Client: The target is a bacterial acyl carrier protein: MTTPALSKAEVYEQLKQVLVDEFGLPADQLGPEAHLVKDLDLDSIDWIDMAVALEVKTGQELKQQELASIRTIQDVVDVIHRKLQPGQP

The starting design is a 94-residue minibinder: SEEELEEEILELMSEGAEEVSQEEFESDRELLRALYSIIRAARRRASRVLGDPGEVFDILVRAVKTLRALFPGVAERFKRARRRRRRAARRRRR

Where do they meet?

Consultant: The target offers a hydrophobic patch around Ile45, Ile48, Ala51 and Val52, bordered by acidic Glu22, Asp46, Asp49 and Glu55. The binder's third helix lies across the patch, its second touches one edge, and its arginine-rich fourth runs past the target's Asp21 to Pro26. All structures and binding effects here are computed predictions, not measurements.

Client: With that design as the reference, what do Asp58Asn and Arg83His do?

Consultant: Predicted affinity is about the same, so the reference stays. Asn58 keeps the hydrogen bond to the target's Gln64 backbone and touches its Lys63. His83 bonds to the target's backbone at Gly24 instead of Asp21. A few contacts fade elsewhere, but both positions still hold the backbone, which may explain the tolerance.

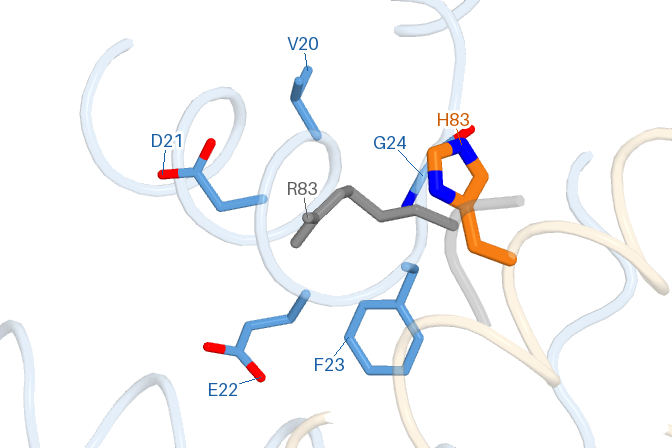
Arg83His is shown near target Asp21 and Gly24, with the old side chain gray, the new one orange and target residues blue. Throughout, dashed lines are the polar contacts of just the one model drawn; the text counts only contacts that most of the models share.

Client: What about Leu5Ala, Ile39Phe, Val61Lys and Lys65Pro?

Consultant: That variant ranks far lower, and no reliable binding arrangement emerges, so I can only infer why. Lysine brings a charge where Val61 nestles among the target's Ile48, Ala51 and Val52, while proline may distort the binder's third helix. The trial cannot separate these from the other two mutations.

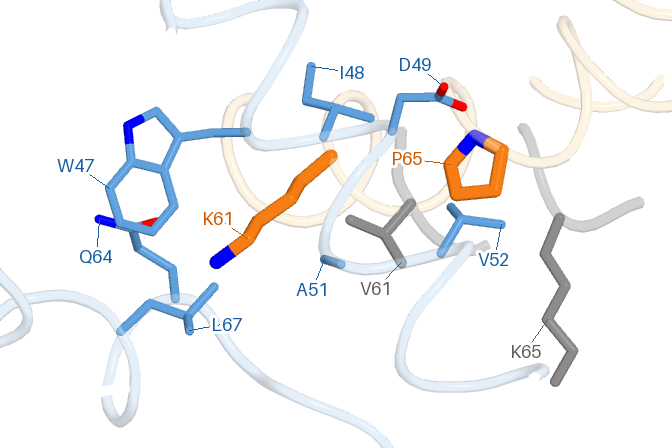
Val61Lys and Lys65Pro are overlaid on the reference's pose, near target Ile48, Ala51 and Val52.

Client: And Lys65Leu with Gly73Asp?

Consultant: The pair is predicted to improve binding and becomes the reference. Leu65 gives up lysine's salt bridge to the target's Glu55 but stays against its Val52, a natural partner for a nonpolar side chain. The binder's Arg62 now pairs with target Glu55 and Glu61. Position 73 has no lasting target contact either way, though an indirect contribution remains possible.

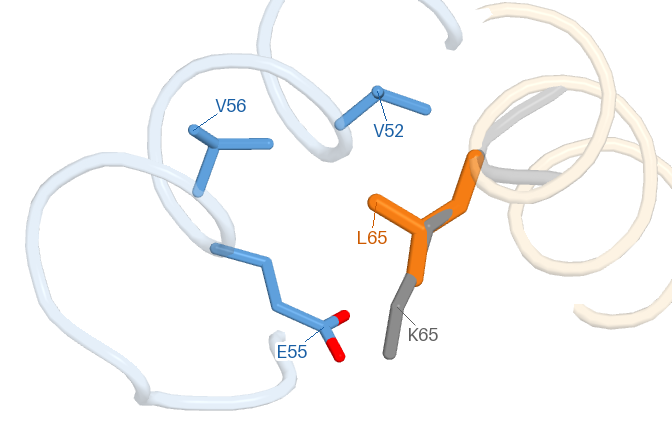
Lys65Leu is shown beside target Val52, Glu55 and Val56.

Client: How do Ser21Ala and Arg82Thr fare?

Consultant: They are expected to hurt and are dropped. Arg82 forms salt bridges with the target's Asp46 and Asp49, bonds to its Glu22 backbone and leans on its Phe23. Short, uncharged threonine only grazes the last two. Binder position 21 makes no steady contact, so losing the arginine is the likelier cause.

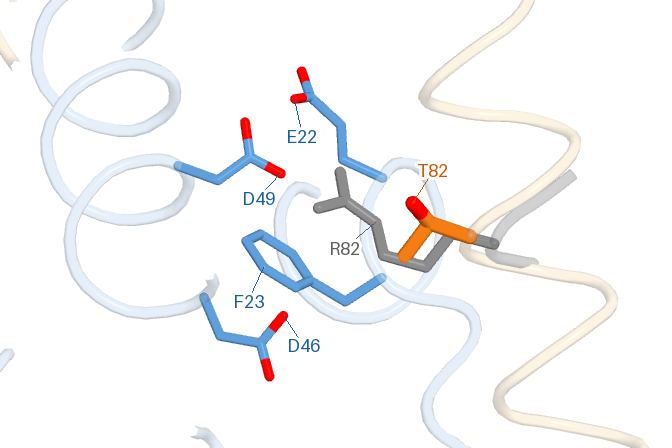
Arg82Thr appears with target Glu22, Phe23, Asp46 and Asp49.

Client: What happens with Tyr36Asp and Leu65Lys?

Consultant: Predicted affinity is lower, and neither is kept. Asp36 touches the target's Ile45, as tyrosine does. Lys65 reclaims target Glu55, while the binder's Arg62 loses both salt bridges and sits near the target's like-charged Lys63. This suggests that the binder's two positive residues compete for one acidic partner, although Asp36 may share the blame.

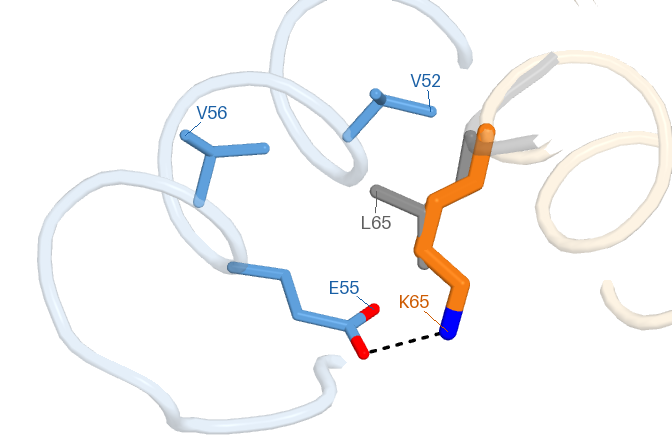
Leu65Lys is drawn beside target Val52, Glu55 and Val56.

Client: What of Gly54Asn, Leu60Val, Leu65Val and Arg68Tyr?

Consultant: Together they are expected to reduce affinity, so the reference stands. Asn54 gains contact with target Gln64 and Gln65, and both valines keep their hydrophobic partners. Tyr68, however, replaces salt bridges to target Glu22 and Asp49 with a hydrogen bond to Asp49, and the binder's Arg62 loses target Glu55. Weaker charge pairing plausibly outweighs the added contact.

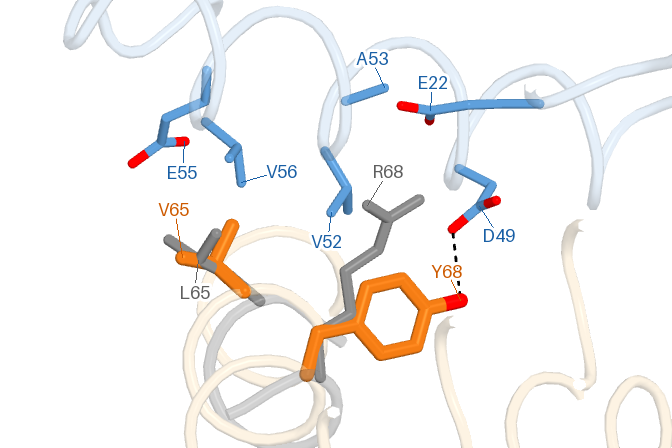
Arg68Tyr and Leu65Val appear with target Glu22, Asp49, Val52 and Glu55.

Client: How does the trial with Arg43Phe and Arg86Tyr turn out?

Consultant: It is predicted to impair binding severely. Phe43 loses the hydrogen bond to target Ser44. Tyr86 makes plenty of contact, lying against the target's Phe23 and Leu25 and hydrogen bonding to its Asp46 and the backbone of its Asp41. Yet the salt bridge to target Asp46 is gone, and a neutral ring may be a poor substitute on so acidic a surface.

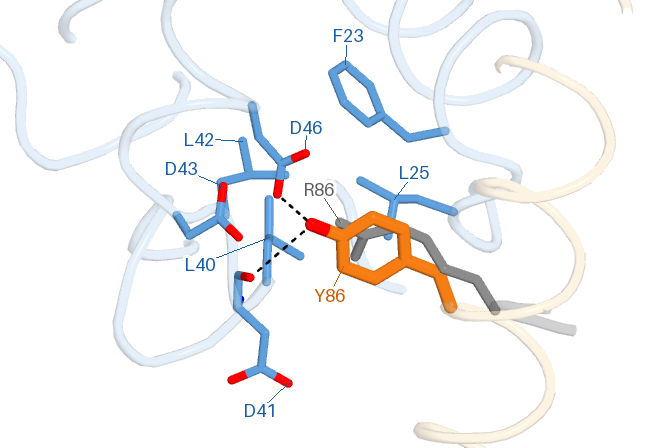
Arg86Tyr is shown among target Phe23, Leu25, Asp41 and Asp46.

Client: And Tyr36Phe with Asp58Ser?

Consultant: This pair ranks far below the reference. Phe36 still meets target Ile45, but Ser58 loses aspartate's hold on the target's Lys63 and Gln64 backbone, perhaps because it is too short. The binder's Arg43 and Arg68 also lose their links to target Ser44 and Asp49, respectively, so the cost may be spread out.

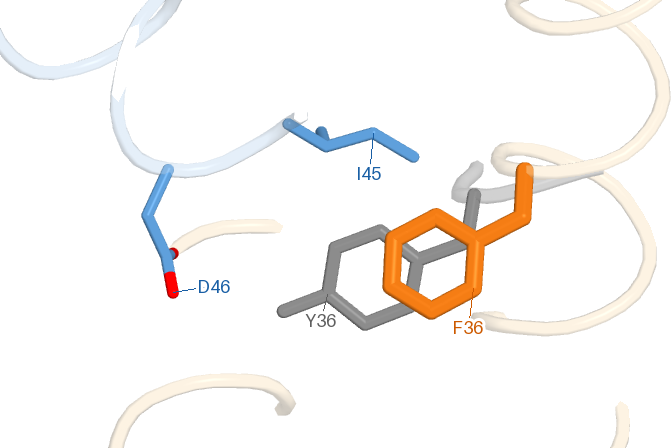
Tyr36Phe is drawn next to target Ile45 and Asp46.

Client: What comes of Glu2Leu, Gly54Ala, Lys79Arg and Arg91Ala?

Consultant: They are expected to help, and all four enter the reference. Ala54 rests against target Gln64, which glycine only brushes, and alanine generally favors a helix. Arg79 keeps lysine's contact with target Glu22, while binder positions 2 and 91 stay off the interface. The binder's Arg90 gains a salt bridge to target Asp28, but its Arg68 loses one to target Asp49. These mixed changes do not clearly explain the gain.

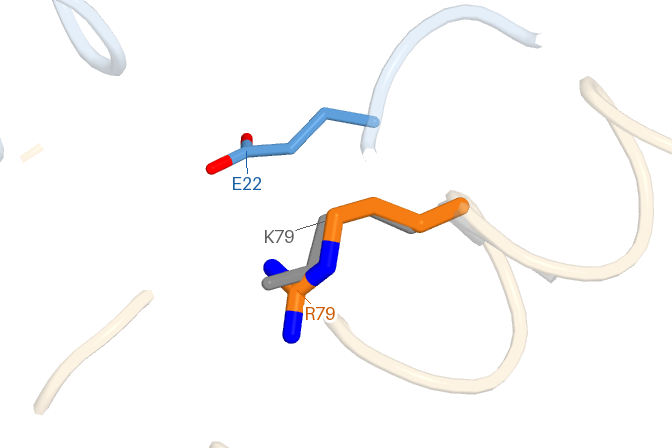
Lys79Arg appears beside target Glu22.

Client: What about Tyr36Phe, Phe57Leu, Arg62Tyr and Arg90Lys?

Consultant: Predicted affinity is much lower, and the binder cannot be placed with confidence. In the reference, Phe57 sits among the target's Trp47, Ile48, Ala51, Gln64 and Leu67, and Arg62 pairs with target Glu55. Leucine may underfill that space and tyrosine lacks the charge, but no single mutation is isolated.

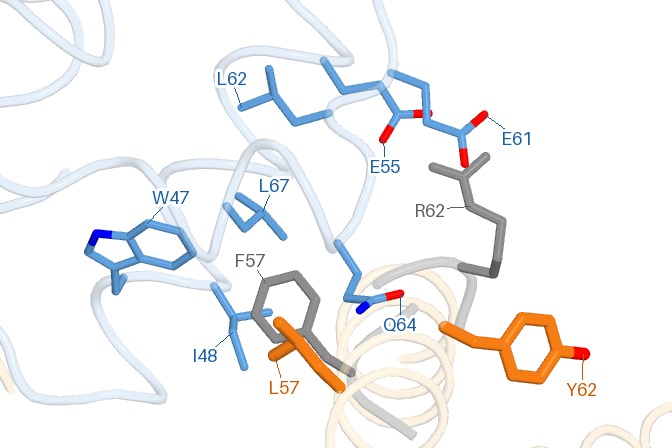
Phe57Leu and Arg62Tyr are shown with target Trp47, Ile48, Glu55 and Glu61.

Client: How do Arg83Ser and Arg86Ile compare with the reference?

Consultant: They rank lower and are not carried forward. Ser83 bonds to the target's backbone at Gly24 in place of Asp21, much as the tolerated histidine does. Ile86 touches target Phe23 but loses the bond to its backbone and the salt bridge to target Asp46. That points tentatively to binder position 86, though the binder's Arg90 also loses contacts.

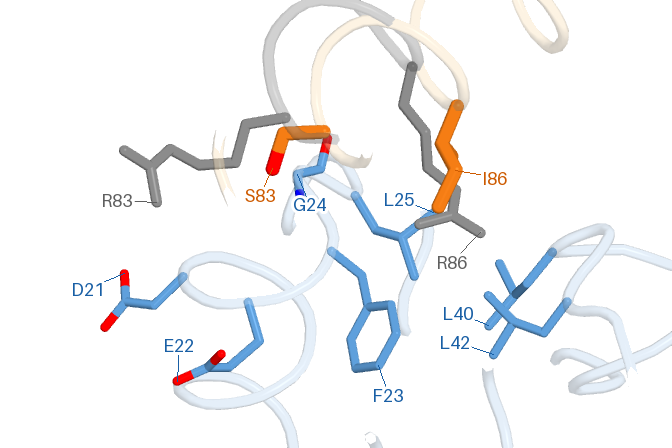
Arg86Ile and Arg83Ser appear near target Asp21, Phe23 and Gly24.

Client: And Arg43Lys with Arg90Ser?

Consultant: Predicted binding is essentially unchanged, so the reference stays. Lys43 drops the hydrogen bond to target Ser44. Ser90 gives up the salt bridge to target Asp28 and only skims the neighboring loop. Those interactions appear dispensable, which also hints that Arg86Tyr is the costlier partner of Arg43Phe.

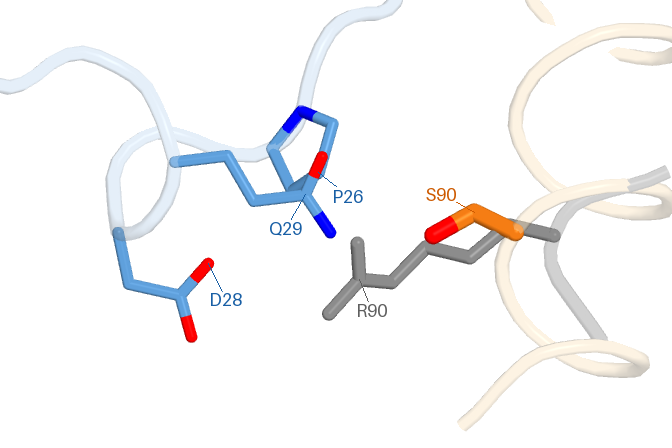
Arg90Ser is drawn with target Pro26, Asp28 and Gln29.

Client: What do Tyr36Glu and Ile39Val do?

Consultant: They are expected to enhance affinity, and both join the reference. Each still touches target Ile45. The binder's Phe78 now reaches that residue too, its Val64 meets target Ile48, and its Arg82 pairs with target Asp43 while leaving target Glu22 and Phe23. Less bulk may let the helices settle differently on the patch. Shrinking position 36 is no guarantee, however, given the lower rank of the variant carrying Tyr36Asp.

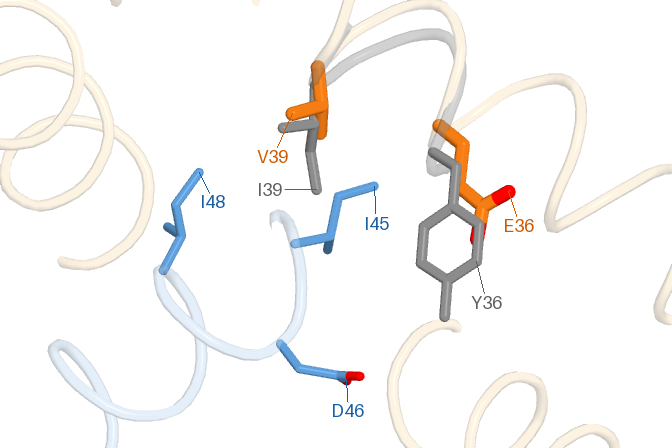
Ile39Val and Tyr36Glu are shown near target Ile45, Asp46 and Ile48.

Client: What is the prediction for Asp58Gln and Arg83Leu?

Consultant: They are expected to hurt substantially. The longer Gln58 bonds to the target's Glu61 and Leu62 backbone instead of its Gln64 backbone. Leu83 cannot hydrogen bond through its side chain, so it loses target Asp21 and touches only target Gly24. The binder's Arg68 also loses its salt bridge to target Glu22. The new bonds seem unable to make up for these losses.

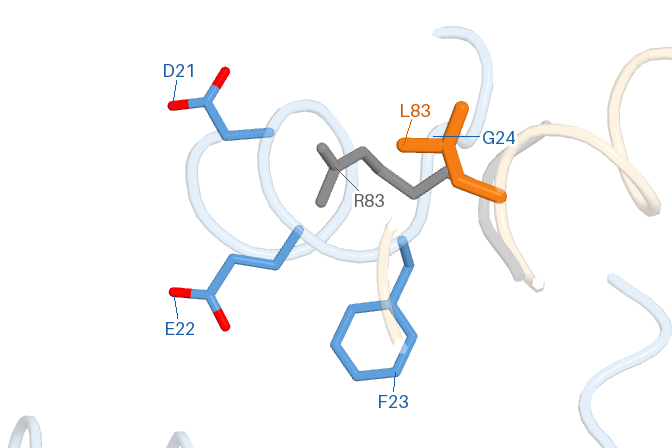
Arg83Leu appears beside target Asp21 through Gly24.

Client: How about Arg43His, Ala54Ser, Asp58Ser and Arg83Tyr?

Consultant: That combination ranks far lower. His43 loses an already faint contact, and Ser54 stays against target Gln64. Ser58 again lacks the backbone hydrogen bond, while Tyr83 lies along target Asp21, Glu22 and Gly24 without forming one. Losing both backbone links is a plausible cause, alongside salt bridges lost by the binder's Arg68 and Arg90.

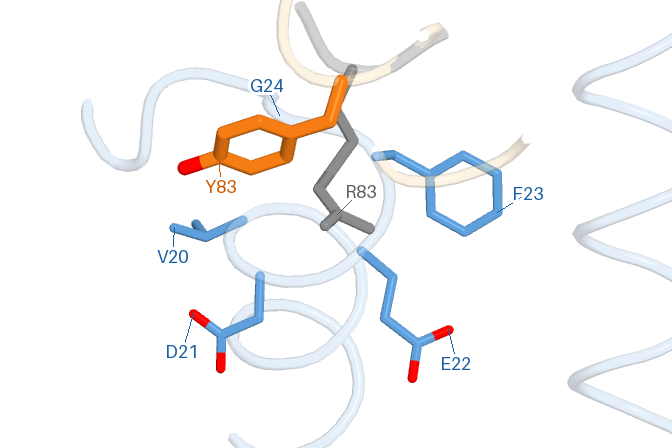
Arg83Tyr is drawn alongside target Val20 through Gly24.

Client: And Arg62Met with Arg83Asp?

Consultant: These are predicted to impair binding sharply and are dropped. Neutral Met62 forfeits the salt bridges to target Glu55 and Glu61. Asp83 still touches the target's Phe23 and Gly24 but loses the bond to its Asp21 backbone, and a negative charge is probably unwelcome beside that acidic stretch.

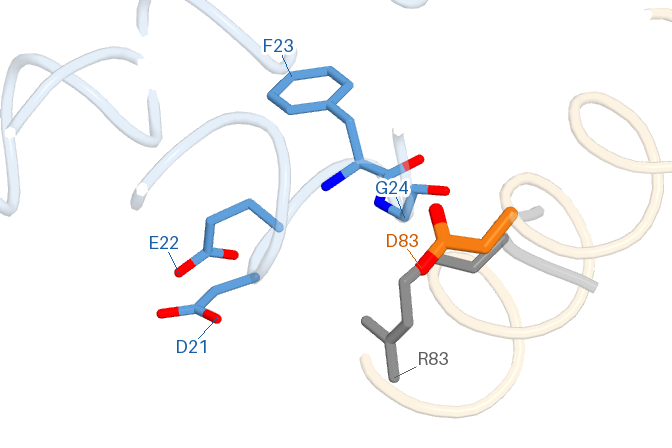
Arg83Asp is shown with target Asp21, Glu22, Phe23 and Gly24.

Client: Which design ranks highest overall?

Consultant: It carries Glu2Leu, Tyr36Glu, Ile39Val, Gly54Ala, Lys65Leu, Gly73Asp, Lys79Arg and Arg91Ala, and ranks far above the start, with a confidently predicted interface. Its sequence is: SLEELEEEILELMSEGAEEVSQEEFESDRELLRALESIVRAARRRASRVLGDPAEVFDILVRAVLTLRALFPDVAERFRRARRRRRRAARARRR

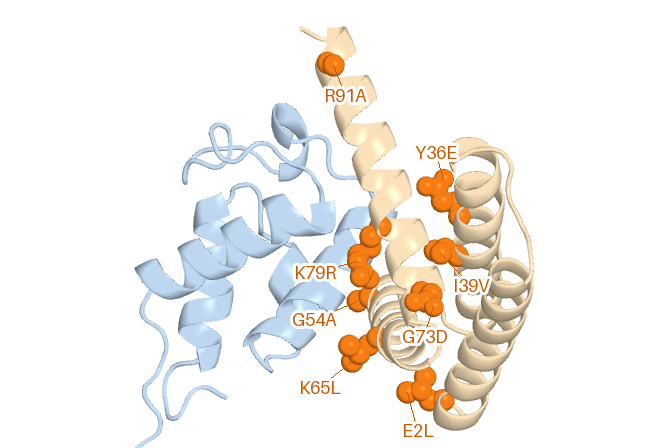
The whole final complex shows the target in pale blue and the binder in pale orange, with side chains that differ from the start as orange spheres.

Client: So what does this target want from a binder?

Consultant: The predictions favor a nonpolar center with a positive rim, though every trial combines mutations, so individual roles are inferred. The binder's Phe57 and its aliphatic Leu60, Val61, Val64 and Leu65 cover the patch around target Ile48 and Val52. Its Glu36, Val39 and Phe78 gather around target Ile45.

At the rim, the predictions favor arginine at binder positions 62, 68, 82 and 86, where length and charge suit the target's carboxylates. They also favor side chains that hydrogen bond to the target's backbone: aspartate or asparagine at 58, and arginine at 83, with histidine tolerated. Binder positions 43 and 90 look more forgiving.

They argue against charge or proline in the third helix's hydrophobic face, a smaller residue at 57, neutral replacements for the four rim arginines, serine or glutamine at 58, and nonpolar or acidic residues at 83.